# Nanobody substitutions against a TfoX N-terminal domain-containing protein

The target was a TfoX N-terminal domain-containing protein from Microbacteriaceae.

Target sequence: MTDSPSVAFDLLTTQLLDDPDLDVSVTVTGLHVRGRLFAYLDDDALVVDLPRSRAADLVERGVAAPVVAGRAEPKGSWVSIADAEDWPELASEAHQFVGEPAVGMDS

Starting nanobody, numbered sequentially along the chain: QLQLVESGGGLVQAGGSMRLSCAASGFSFGYGMGWHRQAPGKQRELVAKIFLFTTEYDDSVKGRFTISRDNTKNTVYLQMNSLKVEDTAVYYCAALAKSGGRLREYWGQGTQVTVSS

Predicted complex (target, then binder):
Amino acid sequence: MTDSPSVAFDLLTTQLLDDPDLDVSVTVTGLHVRGRLFAYLDDDALVVDLPRSRAADLVERGVAAPVVAGRAEPKGSWVSIADAEDWPELASEAHQFVGEPAVGMDS
Amino acid sequence: QLQLVESGGGLVQAGGSMRLSCAASGFSFGYGMGWHRQAPGKQRELVAKIFLFTTEYDDSVKGRFTISRDNTKNTVYLQMNSLKVEDTAVYYCAALAKSGGRLREYWGQGTQVTVSS
Repeated sequence: MTDSPSVAFDLLTTQLLDDPDLDVSVTVTGLHVRGRLFAYLDDDALVVDLPRSRAADLVERGVAAPVVAGRAEPKGSWVSIADAEDWPELASEAHQFVGEPAVGMDS
Repeated sequence: QLQLVESGGGLVQAGGSMRLSCAASGFSFGYGMGWHRQAPGKQRELVAKIFLFTTEYDDSVKGRFTISRDNTKNTVYLQMNSLKVEDTAVYYCAALAKSGGRLREYWGQGTQVTVSS
């Protein structure tokens, strides 16, 4: 049913790496898209970089907790997700968000 | 340019211990690093594999071998205890890493481990 956080994160990492079209790489700091960190495991929770409005909504609904300082400067906001059942969807959202060209600089 | 270099092999008596090292160069980070072995006339078999947070072992080495990683040296180790003659083989380091935008598997040249009775 539910894998340990360590197992769940390694499975997620393998799934993302197994698709070369996603342009995902991994380092000791976490999961990167186009060289930018979008997700990592910390204290048994998945930390993801999401648009600020999405992150705030997840925190308000109790799905996520805010992260004061992440491992890198986020594109939006870092939030921490304790329930591993939510990790595939939210990692995919973070991957797509971080992998997009910079917003607000496009005319 | 991406290379895996094994060291630490040699001759050891049954019941003894040995530690293998595998240094990765040209990688920013290797993923799915592990050890395989091949005895003469046999197929290469997985011994141990280490991921970010979890490890896997072949049943024949569980409780005797321990895989570990030193992130500061970009090095993976295989600690082999209670060695048996049946552990005699060439041991190969392997890693999965991105190169040129593609996920690729890299192999070392191998190091001989000989366990004498």

The structures and binding effects described here, however plausible, were computed rather than measured.

## 1. L52S

L52S replaced Leu52 in the binder's CDR2, which rested against the target's Phe9 and Val26. Compared with the starting design, this mutant was expected to bind much more weakly. It could not be placed reliably on the target and was dropped. A small, polar serine probably covered these hydrophobic side chains poorly.

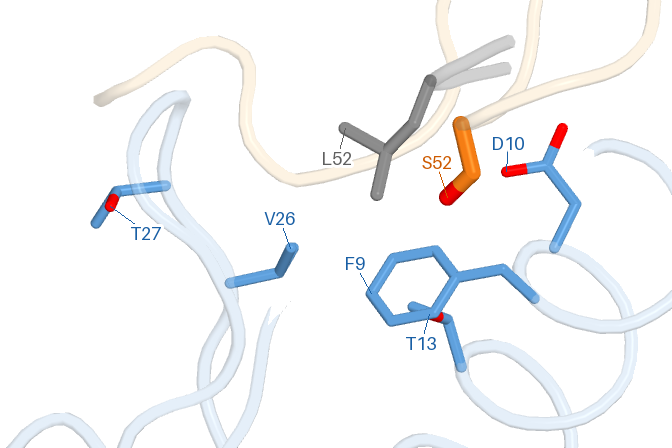
L52S laid onto the earlier design's pose, with the old side chain in gray, the new one in orange, and target residues including Phe9 and Val26 in blue. Dashes in these pictures mark polar contacts in a single prediction; the description keeps to bonds found in a majority of the models.

## 2. F53H and K98L

The binder's Phe53 touched target residues Ser6, Phe9, Asp10 and Leu41, and its backbone hydrogen-bonded to Asp10. Lys98 in CDR3 lay against the target's Leu17 and bonded to the backbone of Val24. With F53H and K98L swapped in, predicted binding ended up far weaker, and neither was kept. No dependable pose emerged. A more polar ring at 53 or the loss of lysine's hydrogen-bonding amine could have been responsible.

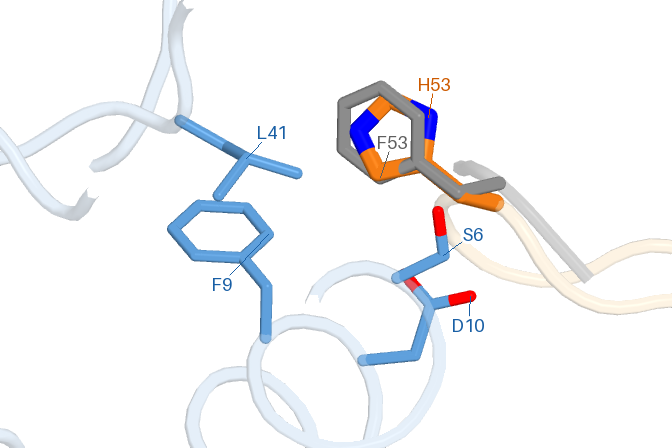
F53H superimposed on the earlier pose, beside target residues Ser6, Phe9, Asp10 and Leu41.

## 3. L52K

L52K put lysine in place of the binder leucine next to the target's Phe9 and Val26. The substitution was expected to lower affinity sharply, so the starting design remained the running best. The binding geometry was uncertain, but a charged group plausibly suited this hydrophobic patch as poorly as serine had.

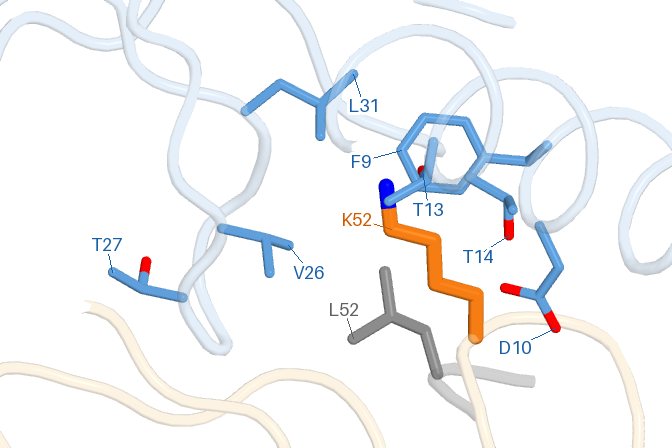
L52K overlaid on the earlier pose, near target residues Phe9, Asp10, Thr13 and Val26.

## 4. T54H

T54H changed the binder's Thr54, which sat against the target's Ser6 and Val7 and hydrogen-bonded to Asp10 through both backbone and side chain. The predicted consequence was greatly weakened binding, and threonine stayed. The mutant had no convincing placement. Histidine may have been too bulky to sit where a short hydroxyl side chain had reached the aspartate.

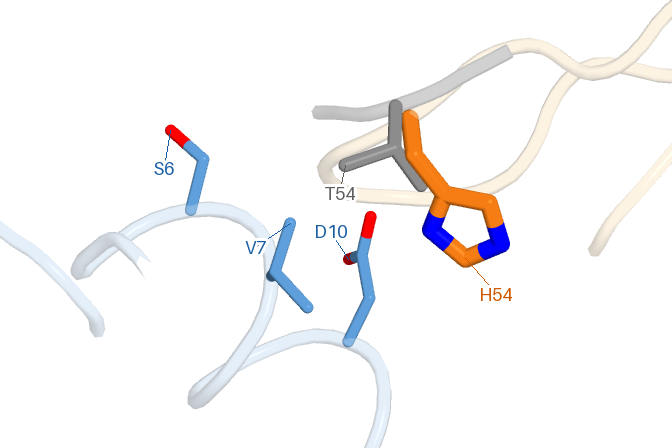
T54H set onto the earlier pose, with target residues Ser6, Val7 and Asp10.

## 5. F29V and F51K

Phe29 in CDR1 covered the target's Val26, Thr27 and Val28, while Phe51 in CDR2 touched the target's Asp10. One would have expected the F29V and F51K mutant to bind far more weakly than the running best, and it was set aside. Its contacts could not be established. Valine may have covered too little surface, or lysine may have fitted badly despite the nearby negative charge.

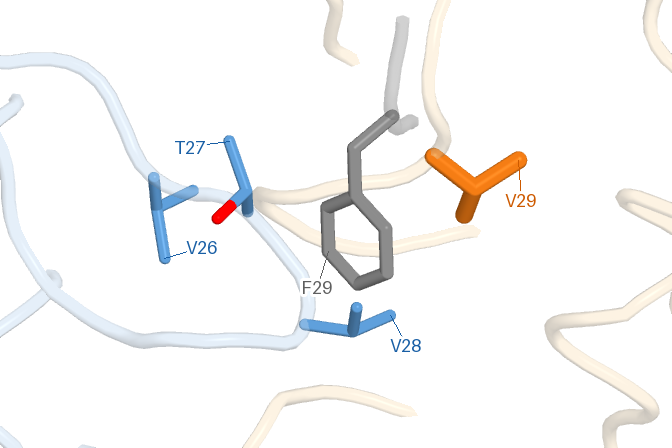
F29V laid onto the earlier pose, alongside target residues Val26, Thr27 and Val28.

## 6. F53Y

F53Y added a hydroxyl to the binder ring that lay among the target's Ser6, Phe9, Asp10 and Leu41. With tyrosine swapped in, the nanobody came out as a stronger predicted binder and became the running best.

Tyr53 kept the same neighbours and the backbone hydrogen bond to Asp10, while the binder's Leu52 lost its packing against the target's Val26. These contacts did not explain the gain. The hydroxyl may have suited a partly polar edge of the site while the ring preserved the packing.

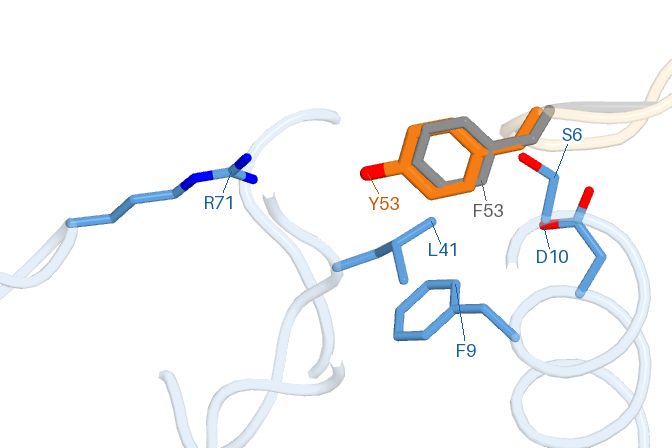
F53Y among target residues Ser6, Phe9, Asp10, Leu41 and Arg71.

## 7. F29A

F29A removed the CDR1 ring that spanned the target's Val26, Thr27 and Val28. The substitution was expected to lower affinity, leaving the F53Y mutant as the running best. Ala29 made no lasting contact with the target. A methyl group was presumably too short to reach this largely nonpolar stretch of strand and loop.

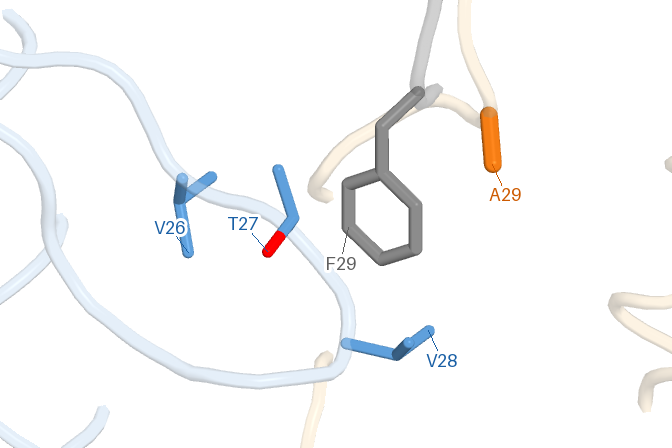
F29A opposite target residues Val26, Thr27 and Val28.

## 8. L103I

L103I altered Leu103 in CDR3, which leaned on Leu17 and Asp18 in a target helix. The computed consequence was weakened binding, so leucine was retained. Ile103 still touched Leu17 but no longer met Asp18. Isoleucine matches leucine in size but branches closer to the backbone, which suggested that shape mattered here as well as hydrophobicity.

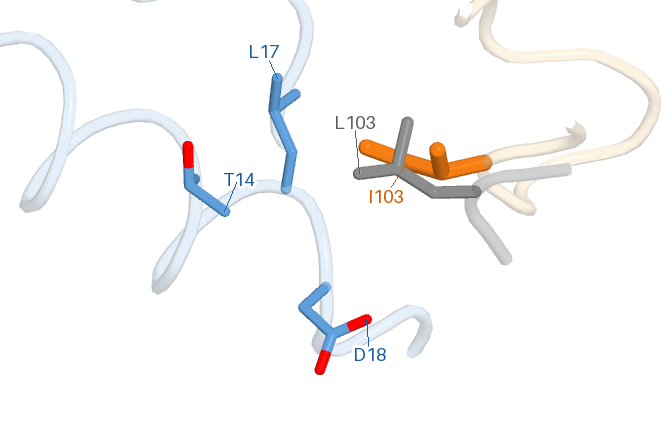
L103I beside target residues Thr14, Leu17 and Asp18.

## 9. L103F

L103F put an aromatic ring in place of the same binder leucine, next to the target's Leu17 and Asp18. This mutant was expected to bind far less tightly than the running best and was discarded. It yielded no trustworthy pose. The larger, rigid ring probably could not follow the helix surface as leucine had.

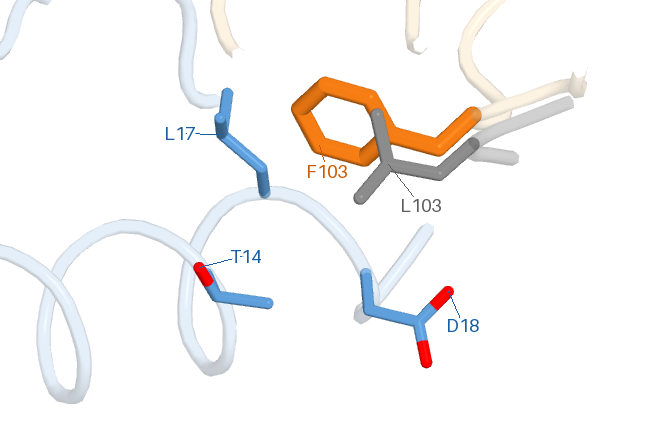
L103F superimposed on the earlier pose, with target residues Thr14, Leu17 and Asp18.

## 10. Y53V

Y53V shortened the binder's Tyr53, which contacted target residues Ser6, Phe9, Asp10 and Leu41 and bonded to Asp10 through its backbone. With valine swapped in, modelled binding ended up much weaker, and tyrosine stayed. The new contacts were uncertain, but valine likely lacked the reach and flat surface to bridge these residues.

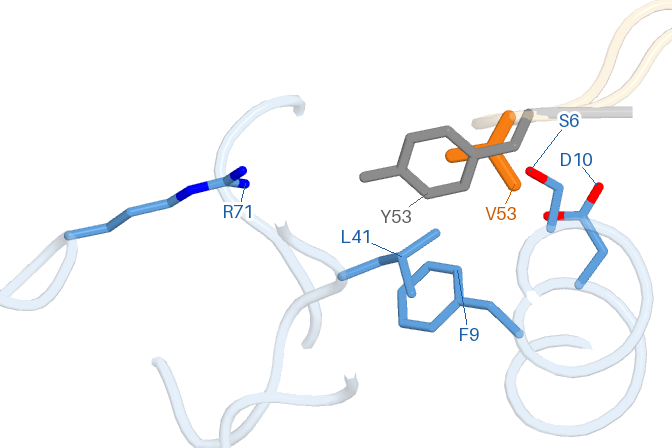
Y53V with target residues Ser6, Phe9, Asp10, Leu41 and Arg71.

## 11. Y53H and T54Y

Y53H and T54Y changed adjacent CDR2 residues that both hydrogen-bonded to the target's Asp10 and together covered its Ser6, Val7, Phe9 and Leu41. The pair was expected to reduce affinity severely and was not carried forward. No reliable arrangement was found. Crowding at 54 would have agreed with the T54H result, although histidine at 53 could also have contributed.

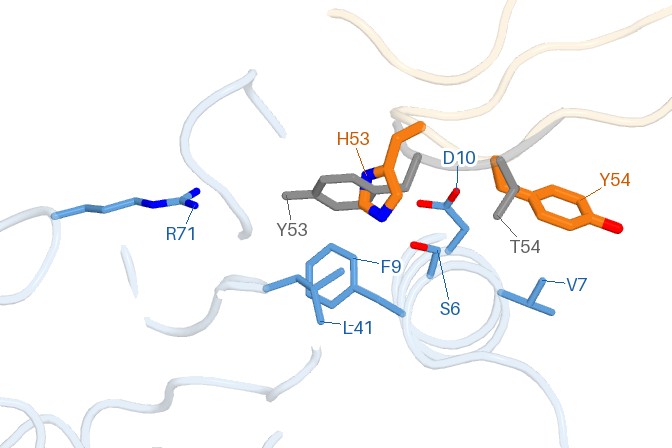
Y53H and T54Y overlaid on the earlier pose, near target residues Ser6, Val7, Phe9, Asp10 and Leu41.

## 12. G101L and L103V

G101L and L103V both fell in CDR3, where Gly101 grazed the target's Leu17, Asp19 and Pro20, and Leu103 rested on the target's Leu17 and Asp18. The predicted consequence was a large loss of binding, and the running best stood.

Leu101 settled against Pro20, while Val103 held only Leu17. The shorter side chain at 103 may have been costly, as may the loss of glycine's backbone freedom. This mutant could not separate the two.

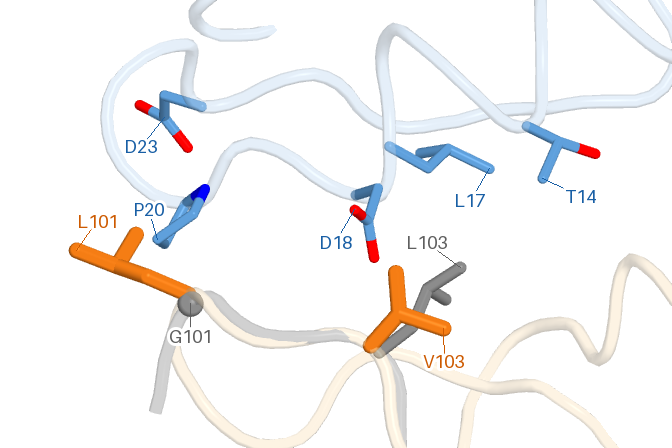
G101L and L103V near target residues Thr14, Leu17, Asp18 and Pro20.

## 13. Y31F

Y31F removed the hydroxyl from Tyr31 in CDR1. That tyrosine lay against the target's Thr13, Leu17 and Val26 and hydrogen-bonded to Thr14 and the backbone of Asp10. One would have expected this mutant to bind more tightly than the running best, which it replaced, carrying F53Y with it.

Phe31 gave up both hydrogen bonds but packed against all five target residues. A buried hydroxyl must shed its water, and the bonds it made here may not have repaid that cost. A plain ring apparently suited this spot between helix and strand better.

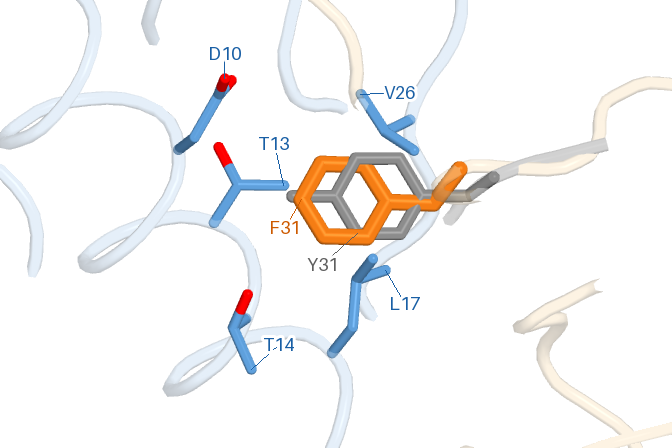
Y31F among target residues Asp10, Thr13, Thr14, Leu17 and Val26.

## 14. L52H

L52H replaced the binder's Leu52, which by now only brushed target residues Phe9, Asp10, Val26, Thr27 and Val28. With histidine swapped in, the nanobody ended up a weaker predicted binder, so leucine remained.

His52 touched Val28 and hydrogen-bonded to its backbone, but the binder's Phe31 lost contact with the target's Asp10. The new bond may have come at the expense of neighbouring packing. Like serine and lysine, histidine seemed too polar for this position.

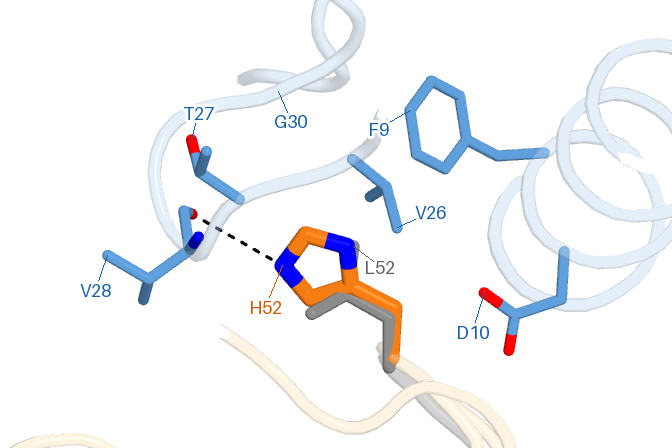
L52H near target residues Phe9, Asp10, Val26, Thr27 and Val28.

## 15. L103V

L103V, this time alone, shortened the binder's Leu103, which in the running best touched the target's Thr14, Leu17 and Asp18. It was expected to lower affinity greatly and was rejected.

Val103 reached only Leu17, and the binder's Lys98 lost a hydrogen bond to that residue's backbone. Leucine therefore seemed to help seat the wider CDR3 loop. Valine alone might also have accounted for the loss in mutant 12, although that design still had Tyr31.

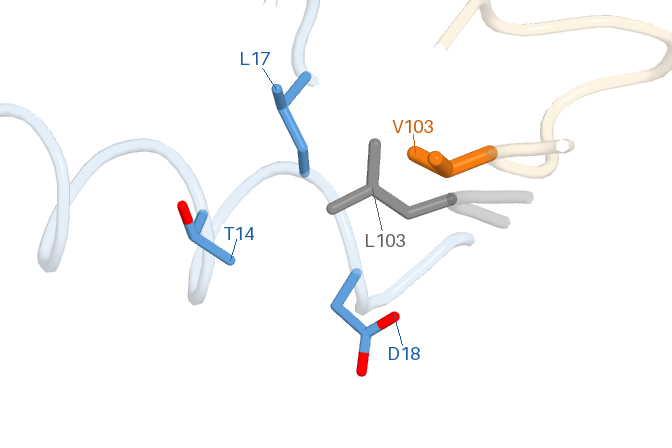
L103V facing target residues Thr14, Leu17 and Asp18.

## 16. F51L and T54S

F51L and T54S made two CDR2 side chains smaller. Phe51 touched the target's Asp10, while Thr54 met the target's Ser6 and Val7 and bonded to Asp10 through backbone and side chain. The computed consequence was strengthened binding, and both substitutions entered the running best.

Leu51 and Ser54 kept the contacts of the residues they replaced, so the gain had no evident cause and could not be assigned to either. Less bulk may have let the loop settle more comfortably around the aspartate.

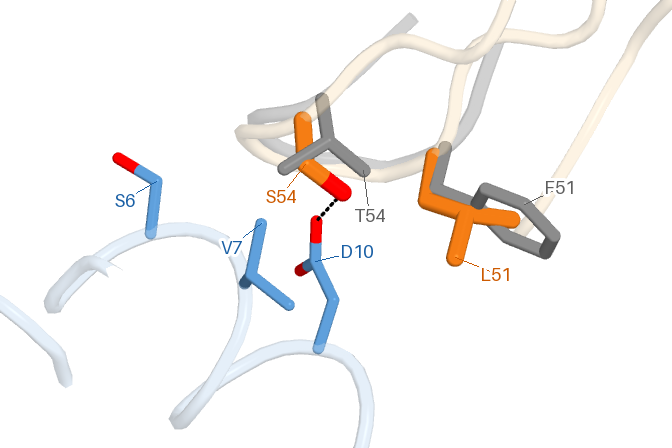
F51L and T54S beside target residues Ser6, Val7 and Asp10.

## The resulting design and the target's preferences

Mutant 16 was the best overall, combining Y31F, F51L, F53Y and T54S. It was predicted to bind far better than the starting design, with moderate confidence in the modelled interface.

Final sequence: QLQLVESGGGLVQAGGSMRLSCAASGFSFGFGMGWHRQAPGKQRELVAKILLYSTEYDDSVKGRFTISRDNTKNTVYLQMNSLKVEDTAVYYCAALAKSGGRLREYWGQGTQVTVSS

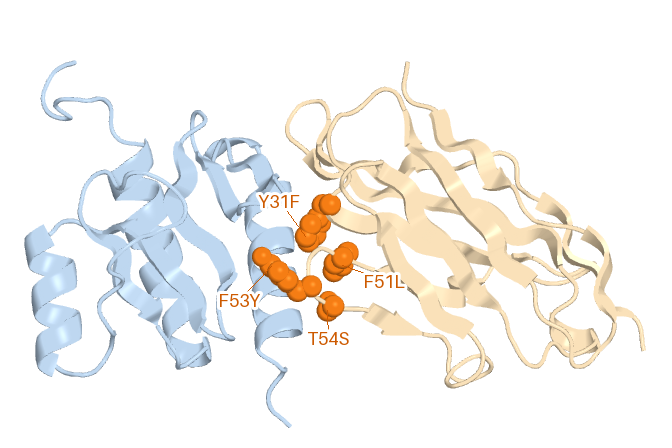
The whole final complex, with the target in pale blue, the binder in pale orange, and the side chains changed from the start as orange spheres.

The predictions favored a CDR2 fitted closely around the target's Asp10. This meant tyrosine at 53, reaching the target's Phe9 and Leu41, and a small hydroxyl side chain at 54, with both backbones bonded to the aspartate. Serine at 54 paired with leucine at 51 did best, and leucine was preferred at 52.

In CDR1, they favored phenylalanine at 29, over the target's Val26 to Val28, and at 31, between its helix and strand. In CDR3, they favored leucine at 103, against the target's Thr14, Leu17 and Asp18. The binder's Lys98 bonded to the target backbone at Leu17 and Val24, though it was never changed alone. The binder's Asn71 and Arg102 touched the target's Val28 and Pro20, respectively, and were not varied.

The predictions argued against polar or charged residues at binder position 52, small side chains at 29 or 53, bulky rings at 54, and beta-branched or aromatic replacements at 103. Overall, they favored preserving CDR2's hydrogen bonds to the target's Asp10 and surrounding them with closely fitting, mostly nonpolar side chains.